# Reworking a Nanobody Interface, One Round at a Time

The target is an antibiotic biosynthesis monooxygenase from Variovorax, in a sequence that may be one domain of the full protein.

Target sequence: MIIVTGHAIAREGADEAMQKLAVEHVLRSRAEPGCVSHEVCRDVQQPQRFVFVERWRDMAALQAHFQVEASRQFAKSMAQLSDGRPEMAIYQAEAVKLA

Starting binder, a nanobody, with residues numbered sequentially along the chain: QVQLVESGGGLVQAGGSLRLSCAASGRTSSIGVVGWFRQAPGKEREIVGAIMTEIGFIYYADSVRGRVTISRDYAQNTVYLQMNSLKPEDTAVYYCAAILGDAFSWFYPEDFYDYWGQGTQVTVSS

Folding the sequences together gives this model.
Amino acid sequence: MIIVTGHAIAREGADEAMQKLAVEHVLRSRAEPGCVSHEVCRDVQQPQRFVFVERWRDMAALQAHFQVEASRQFAKSMAQLSDGRPEMAIYQAEAVKLA
Amino acid sequence: QVQLVESGGGLVQAGGSLRLSCAASGRTSSIGVVGWFRQAPGKEREIVGAIMTEIGFIYYADSVRGRVTISRDYAQNTVYLQMNSLKPEDTAVYYCAAILGDAFSWFYPEDFYDYWGQGTQVTVSS
Repeated sequence: MIIVTGHAIAREGADEAMQKLAVEHVLRSRAEPGCVSHEVCRDVQQPQRFVFVERWRDMAALQAHFQVEASRQFAKSMAQLSDGRPEMAIYQAEAVKLA
Repeated sequence: QVQLVESGGGLVQAGGSLRLSCAASGRTSSIGVVGWFRQAPGKEREIVGAIMTEIGFIYYADSVRGRVTISRDYAQNTVYLQMNSLKPEDTAVYYCAAILGDAFSWFYPEDFYDYWGQGTQVTVSS
């Protein structure tokens, strides 16, 4: 399984626009093949900071996601709304089985 | 603190192949993404593809998918762009660029790349 985390800080006055853009992206992404989950949250201690958590079945599913035109447009629009550079990290992960 | 140098450009006939190299020096351990961009005369610079160096994830732009391959030589801190079936439309200056840090995710916008090479000319004749 592939886990993706992302973070973006909304520029002053841009948080409502970023929220709309982020929700649209999340809802669209959830319908893509191989998307296990896709969520966006606001950091309660830093309300301008948006946090994304994504789970993808495999690397092929994530690669297909990055090829979607709407995902490319989302990244461009997020760059324009962000204070500084948005961040993303990709992990190859396996669930730990607890007793 | 990171220097990037492209090489391998030149004149090639349509249908031919060319391999570009992006050699990195300096504090290269912090490079999270290497991207390839190109700028044709009178056009905006566009992404060709990118590699996330730790996990080997590779993105290719639609305009070049199926015709290019990105690879990395970790020992030489070098990223390659292998271009096949070249067309006159591929004529451009090709740049490599790098994003530092573990947060290597937003590789589509050129504005997020921290370091840029000088560029290497590729010319495809008909």

Every structure and every effect on binding described here is a computed prediction, not a laboratory measurement.

1. Upon Tyr108Ala and Phe112Leu, the complex with the target is predicted to form less readily. Both residues lie in CDR3. In the starting design, Tyr108 hydrogen-bonds through its side chain to the backbone of the target's Phe66 and packs against Phe66, Arg72 and Ala75. Phe112 packs against Ala79, Arg85 and Pro86. The variant's pose is too uncertain to read new contacts from. Alanine has neither ring nor hydroxyl, so lost contact at 108 is a plausible cause, but the edits were made together and the blame cannot be divided. The starting design remains the running best.

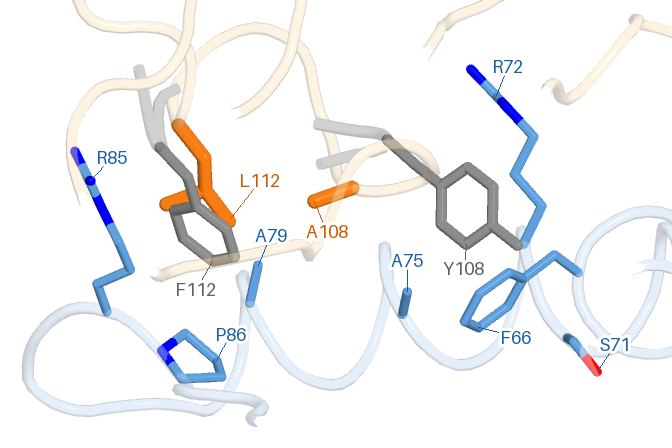
Tyr108Ala and Phe112Leu in close-up, with old side chains gray, new ones orange, and the target's Phe66, Arg72, Ala75, Ala79, Arg85 and Pro86 among the residues in blue. In every panel, a dashed line is a polar contact in that particular model; the text follows the consensus of the predictions, so the two can differ.

2. As a result of Phe57Leu and Ile99Leu, predicted affinity toward the target is neither gained nor lost. Phe57, in CDR2, packs against the target's Met59, Gln63 and Phe66; Leu57 keeps these and adds Leu62. In CDR3, Leu99 now packs on Arg85, which Ile99 hardly meets. Elsewhere, binder Met52 gains Phe66, while Trp106 loses Ala75. One nonpolar side chain replaces another at each position, which probably explains the small effect. Neither edit is carried forward.

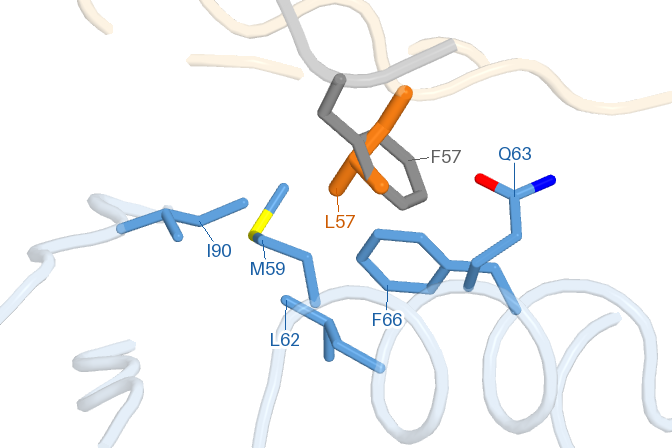
Phe57Leu in close-up, beside the target's Met59, Leu62, Gln63, Phe66 and Ile90.

3. Tyr108Arg and Asp114Thr likely disfavor complex formation. In the running best, Tyr108 sits against the target's Phe66, Arg72 and Ala75, and Asp114, also in CDR3, forms a salt bridge with Arg85. The model does not settle on a reliable pose for the variant. Charge offers a reason: Arg108 would bring a positive charge near Arg72, and threonine cannot replace the salt bridge. The two effects are not separated, and both edits are dropped.

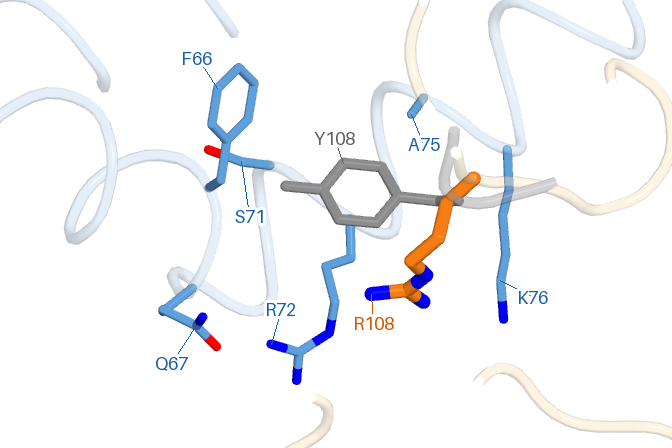
Tyr108Arg laid onto the earlier design's pose, near the target's Phe66, Gln67, Arg72, Ala75 and Lys76.

4. With Phe112Glu in place, the binder is predicted to underperform the running best. This edit stands alone, so the loss belongs to position 112. Phe112 packs on the target's Ala79, Arg85 and Pro86, and its backbone hydrogen-bonds to Arg85. Glutamate's new contacts cannot be read with confidence. Its charge is opposite to that of Arg85, but that attraction apparently does not repay the loss of a nonpolar ring beside Ala79 and Pro86. Phe112 stays.

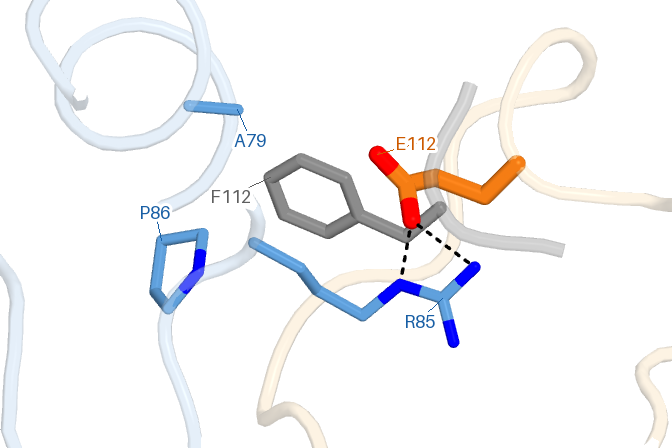
Phe112Glu in close-up, with the target's Ala79, Arg85 and Pro86.

5. Here's what Asp102Tyr and Ser105Asp do to this binder, by prediction: they lower affinity. Both positions are in CDR3. Asp102 only just reaches the target's Met88, while Ser105 packs against it. No dependable pose emerges for the variant. Asp105 would place a negative charge beside nonpolar Met88, a likely handicap, though Tyr102 may share the fault. The running best is unchanged.

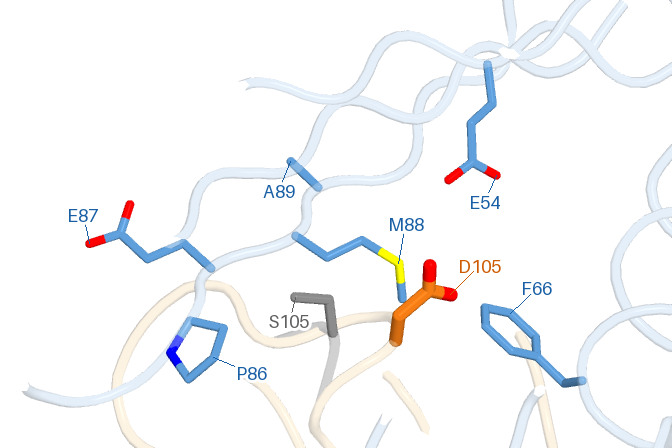
Ser105Asp laid onto the earlier design's pose, near the target's Pro86, Glu87, Met88 and Ala89.

6. Assuming the binder acquires Met52Tyr, Tyr59Ser and Ile99Met, the complex with the target is predicted to be less stable. In CDR2, Met52 packs on the target's Ile90 and Tyr59 on Gln67; in CDR3, Ile99 has little contact with Arg85. The modelled variant is too uncertain to show what replaces these contacts. Serine is much smaller than tyrosine and may simply leave Gln67 uncovered, but nothing here isolates that edit. All three are set aside.

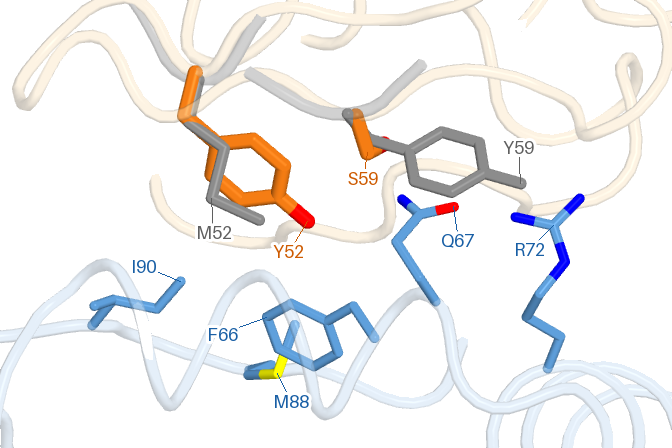
Met52Tyr and Tyr59Ser in close-up, with the target's Phe66, Gln67, Arg72, Met88 and Ile90.

7. Upon Asp102Asn, Trp106Phe and Pro109Phe, all in CDR3, the complex with the target is predicted to form more readily. Asn102 packs on the target's Ala89. Phe106 keeps Ala75 and Pro86 but gives up Trp106's contacts with Phe74 and Met78. Phe109 packs on Ala75 and Lys76, where Pro109 touched Ala79. Binder Ile55 also gains Met59, while Phe112 loses Pro86. The larger nonpolar surface at 109 may help, but credit cannot be split among the edits. All three are carried forward in a new running best.

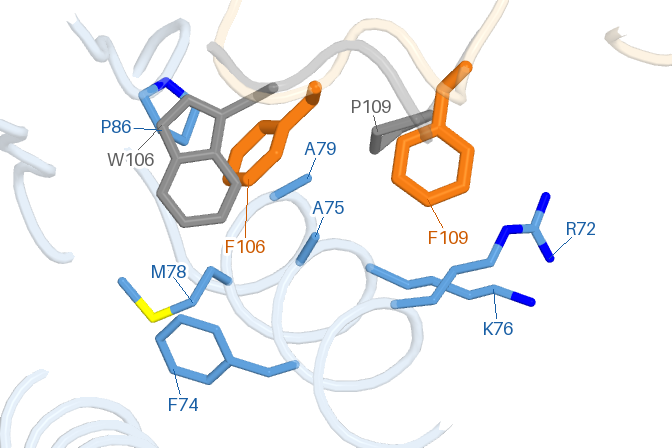
Trp106Phe and Pro109Phe in close-up, around the target's Phe74, Ala75, Lys76, Met78, Ala79 and Pro86.

8. As a result of Tyr59Arg and Tyr108Trp, predicted affinity toward the target is lost, and by a large margin. Tyr59 packs on the target's Gln67; Tyr108 reaches the backbone of Phe66 with its side-chain hydrogen bond and packs on Phe66, Arg72 and Ala75. The variant cannot be placed reliably. Arg59 would add positive charge to a neighborhood that already holds Arg72, a possible reason, though Trp108 may matter as much. Both tyrosines are kept.

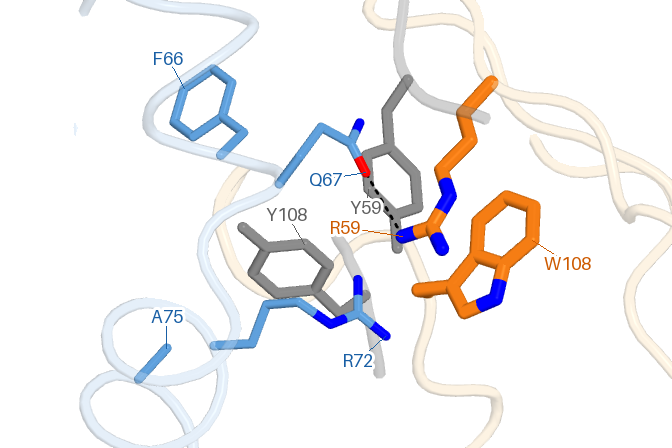
Tyr59Arg and Tyr108Trp in close-up, with the target's Phe66, Gln67, Arg72 and Ala75.

9. Phe57Gln likely disfavors complex formation, with a large predicted loss. Acting alone, it points squarely at position 57. Phe57 now packs against the target's Met59, Leu62, Gln63 and Phe66, a mostly nonpolar patch. Glutamine's pose is unclear, but its polar end is probably a poor match for that patch. The running best keeps Phe57.

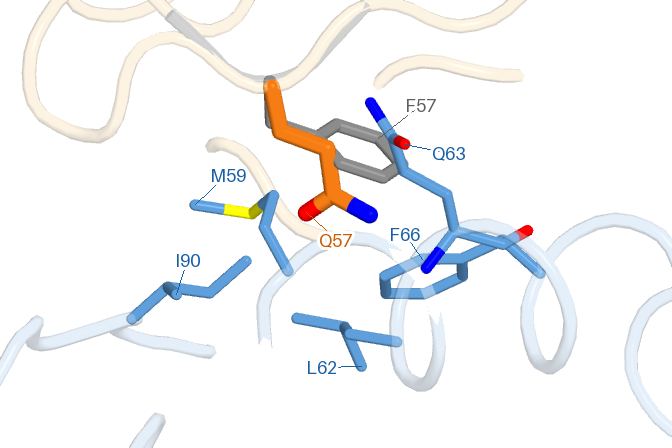
Phe57Gln laid onto the earlier design's pose, facing the target's Met59, Leu62, Gln63, Phe66 and Ile90.

10. With Phe104Trp, Phe107Trp and Phe112Val in place, the binder is predicted to underperform the running best by a wide margin. In CDR3, Phe104 packs on the target's Met88 and Ile90, Phe107 on Phe66, and Phe112 on Ala79 and Arg85. The variant yields no trustworthy pose. Two side chains grow and one shrinks, so crowding and lost contact are both plausible, and the edits cannot be told apart. All three phenylalanines remain.

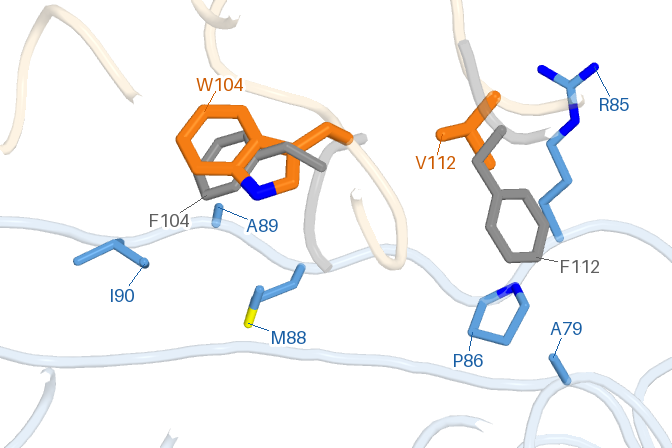
Phe104Trp and Phe112Val in close-up, with the target's Ala79, Arg85, Pro86, Met88, Ala89 and Ile90.

11. Here's what Val34Ile and Ile58Leu do to this binder, by prediction: they raise affinity. Val34, in CDR1, has no steady contact with the target, and neither does Ile34. In CDR2, Ile58 barely approaches the target's Gln63, whereas Leu58 hydrogen-bonds to it through its backbone. That bond does not use the leucine side chain, so it may reflect a small shift of the loop. Which edit matters more is unresolved. Both are carried forward.

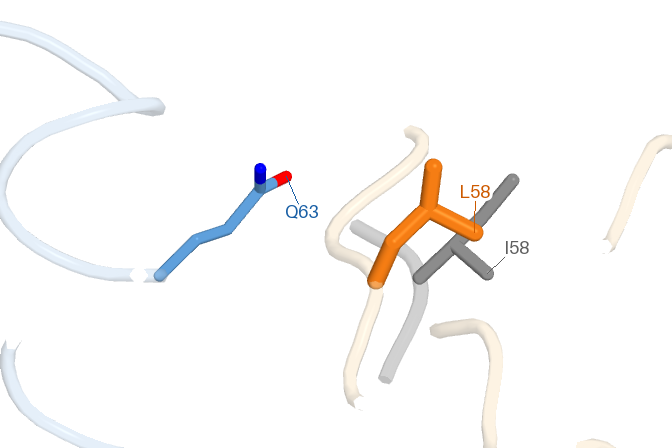
Ile58Leu in close-up, beside the target's Gln63.

12. Assuming the binder acquires Phe109Leu, the complex with the target is predicted to be about as stable as before. Phe109 packs on the target's Ala75 and Lys76; Leu109 keeps Lys76 but not Ala75. A fairly large nonpolar side chain seems to be enough here, with or without a ring. The running best retains Phe109.

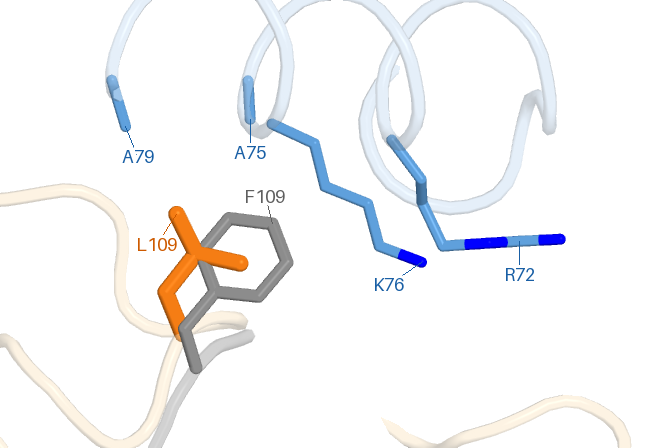
Phe109Leu in close-up, with the target's Arg72, Ala75, Lys76 and Ala79.

13. Upon Phe57Ile, the complex with the target is predicted to form more readily. Ile57 packs on the same target residues as Phe57: Met59, Leu62, Gln63 and Phe66. Around it, binder Met52 trades Ile90 for Phe66, Asn102 gains a backbone-to-backbone hydrogen bond with Met88, Ser105 loses its side-chain hydrogen bond to the backbone of Pro86, and Tyr108 stops packing on Phe66. A nonpolar side chain suits this patch, but the contacts do not explain why isoleucine surpasses phenylalanine. Ile57 joins the running best.

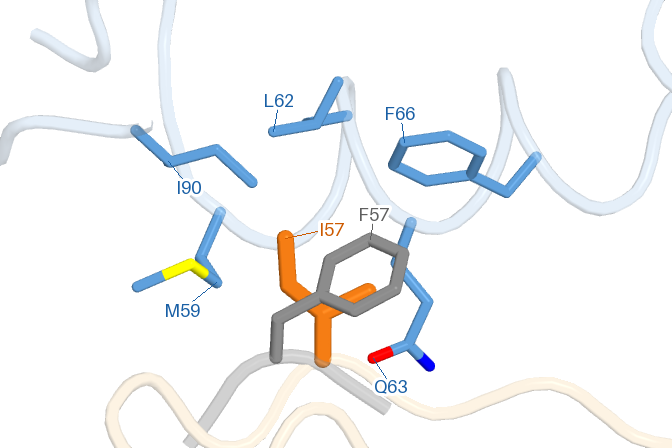
Phe57Ile in close-up, with the target's Met59, Leu62, Gln63, Phe66 and Ile90.

14. As a result of Tyr59Ile, predicted affinity toward the target is lost. Ile59 still packs on the target's Gln67, as Tyr59 does. The visible damage lies nearby: Tyr108 loses its hydrogen bond to the backbone of Phe66, and both Tyr108 and Phe109 lose Ala75. Isoleucine lacks tyrosine's ring and hydroxyl, which may matter beside polar Gln67. Tyr59 stays.

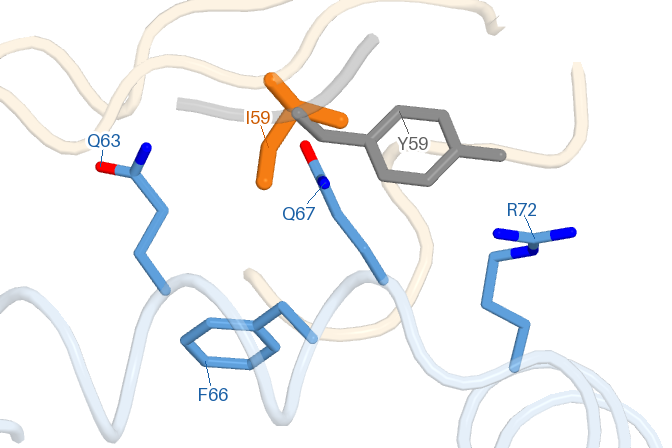
Tyr59Ile in close-up, with the target's Gln63, Phe66, Gln67 and Arg72.

15. Val33Ile and Met52Phe likely favor complex formation. Position 33, in CDR1, has no steady contact with the target before or after. In CDR2, Phe52 packs on both Phe66 and Ile90 of the target, where Met52 had only Phe66. Ala103 gains contact with Glu87, and Phe104 takes up a backbone-to-backbone hydrogen bond with Met88 as Asn102 gives one up. Less favorably, Asp62 comes close to like-charged Glu69. The broader nonpolar contact of Phe52 is a reasonable explanation, but Val33Ile cannot be ruled out as a contributor. Both edits enter the running best.

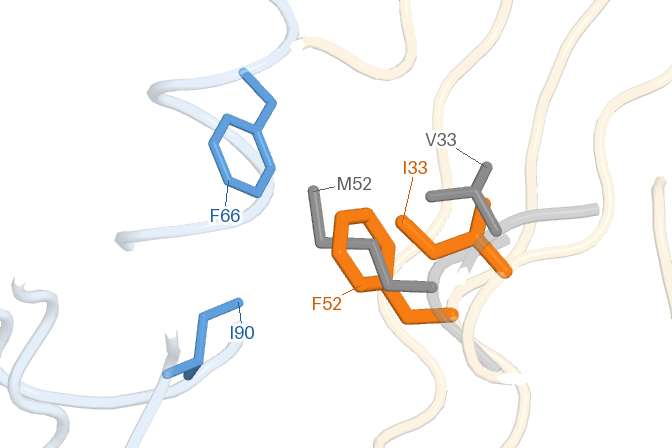
Val33Ile and Met52Phe in close-up, with the target's Phe66 and Ile90.

16. With Phe52Tyr and Phe109Trp in place, the binder is predicted to underperform the running best. Tyr52 keeps the target's Ile90 but loses Phe66. Trp109 packs on Arg72 and Lys76 instead of Ala75 and Lys76. Ile57 is left with Gln63, losing Met59, Leu62 and Phe66. There are gains too, including a side-chain hydrogen bond from Arg65 to Gln67, but they do not seem to compensate for the lost nonpolar packing. The share of each edit is unknown, and neither is kept.

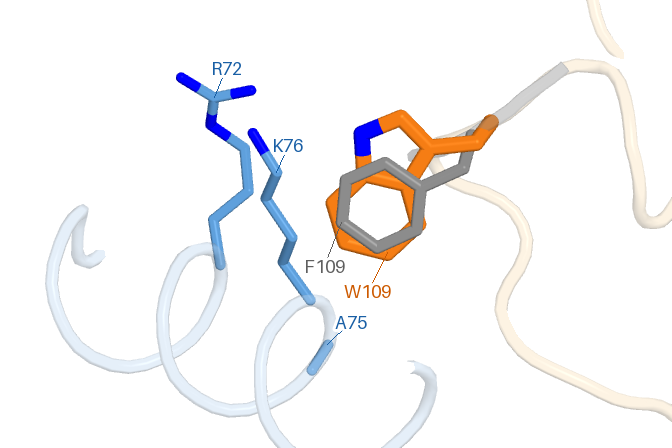
Phe109Trp in close-up, with the target's Arg72, Ala75 and Lys76.

The overall best is the design from round 15, carrying Val33Ile, Val34Ile, Met52Phe, Phe57Ile, Ile58Leu, Asp102Asn, Trp106Phe and Pro109Phe. Its predicted gain over the starting design is large.

Final binder sequence: QVQLVESGGGLVQAGGSLRLSCAASGRTSSIGIIGWFRQAPGKEREIVGAIFTEIGILYYADSVRGRVTISRDYAQNTVYLQMNSLKPEDTAVYYCAAILGNAFSFFYFEDFYDYWGQGTQVTVSS

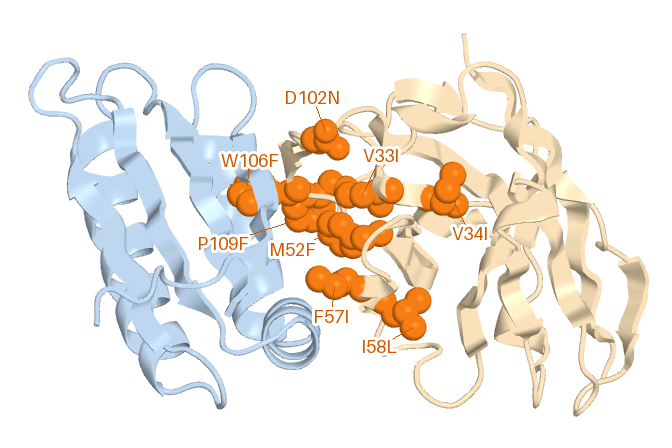
The whole final complex, with the target pale blue, the binder pale orange, and the side chains that differ from the start shown as orange spheres.

For this target, the predictions favor a binder that covers a largely nonpolar surface and keeps a few well-placed polar contacts. Position 57 gives the clearest lesson: isoleucine is favored, phenylalanine and leucine are workable, and glutamine is costly against Met59, Leu62 and Phe66. Position 52 appears to want phenylalanine, spanning Phe66 and Ile90, though its edits always came with others.

Tyrosine is the favored choice at 59, beside Gln67; isoleucine alone does worse there. Tyrosine also looks best at 108, where it joins a hydrogen bond to nonpolar packing, but its replacements were never tested alone. At 112, phenylalanine is favored and glutamate is harmful; the smaller nonpolar replacements appeared only in losing combinations. Position 109 accepts phenylalanine or leucine, while tryptophan remains doubtful.

Phe104 and Phe107 are best left alone, as is Asp114 opposite Arg85, with the caution that each was changed only alongside other residues. Above all, the predictions advise against placing polar or charged side chains on the nonpolar patches, even when an oppositely charged residue is close by.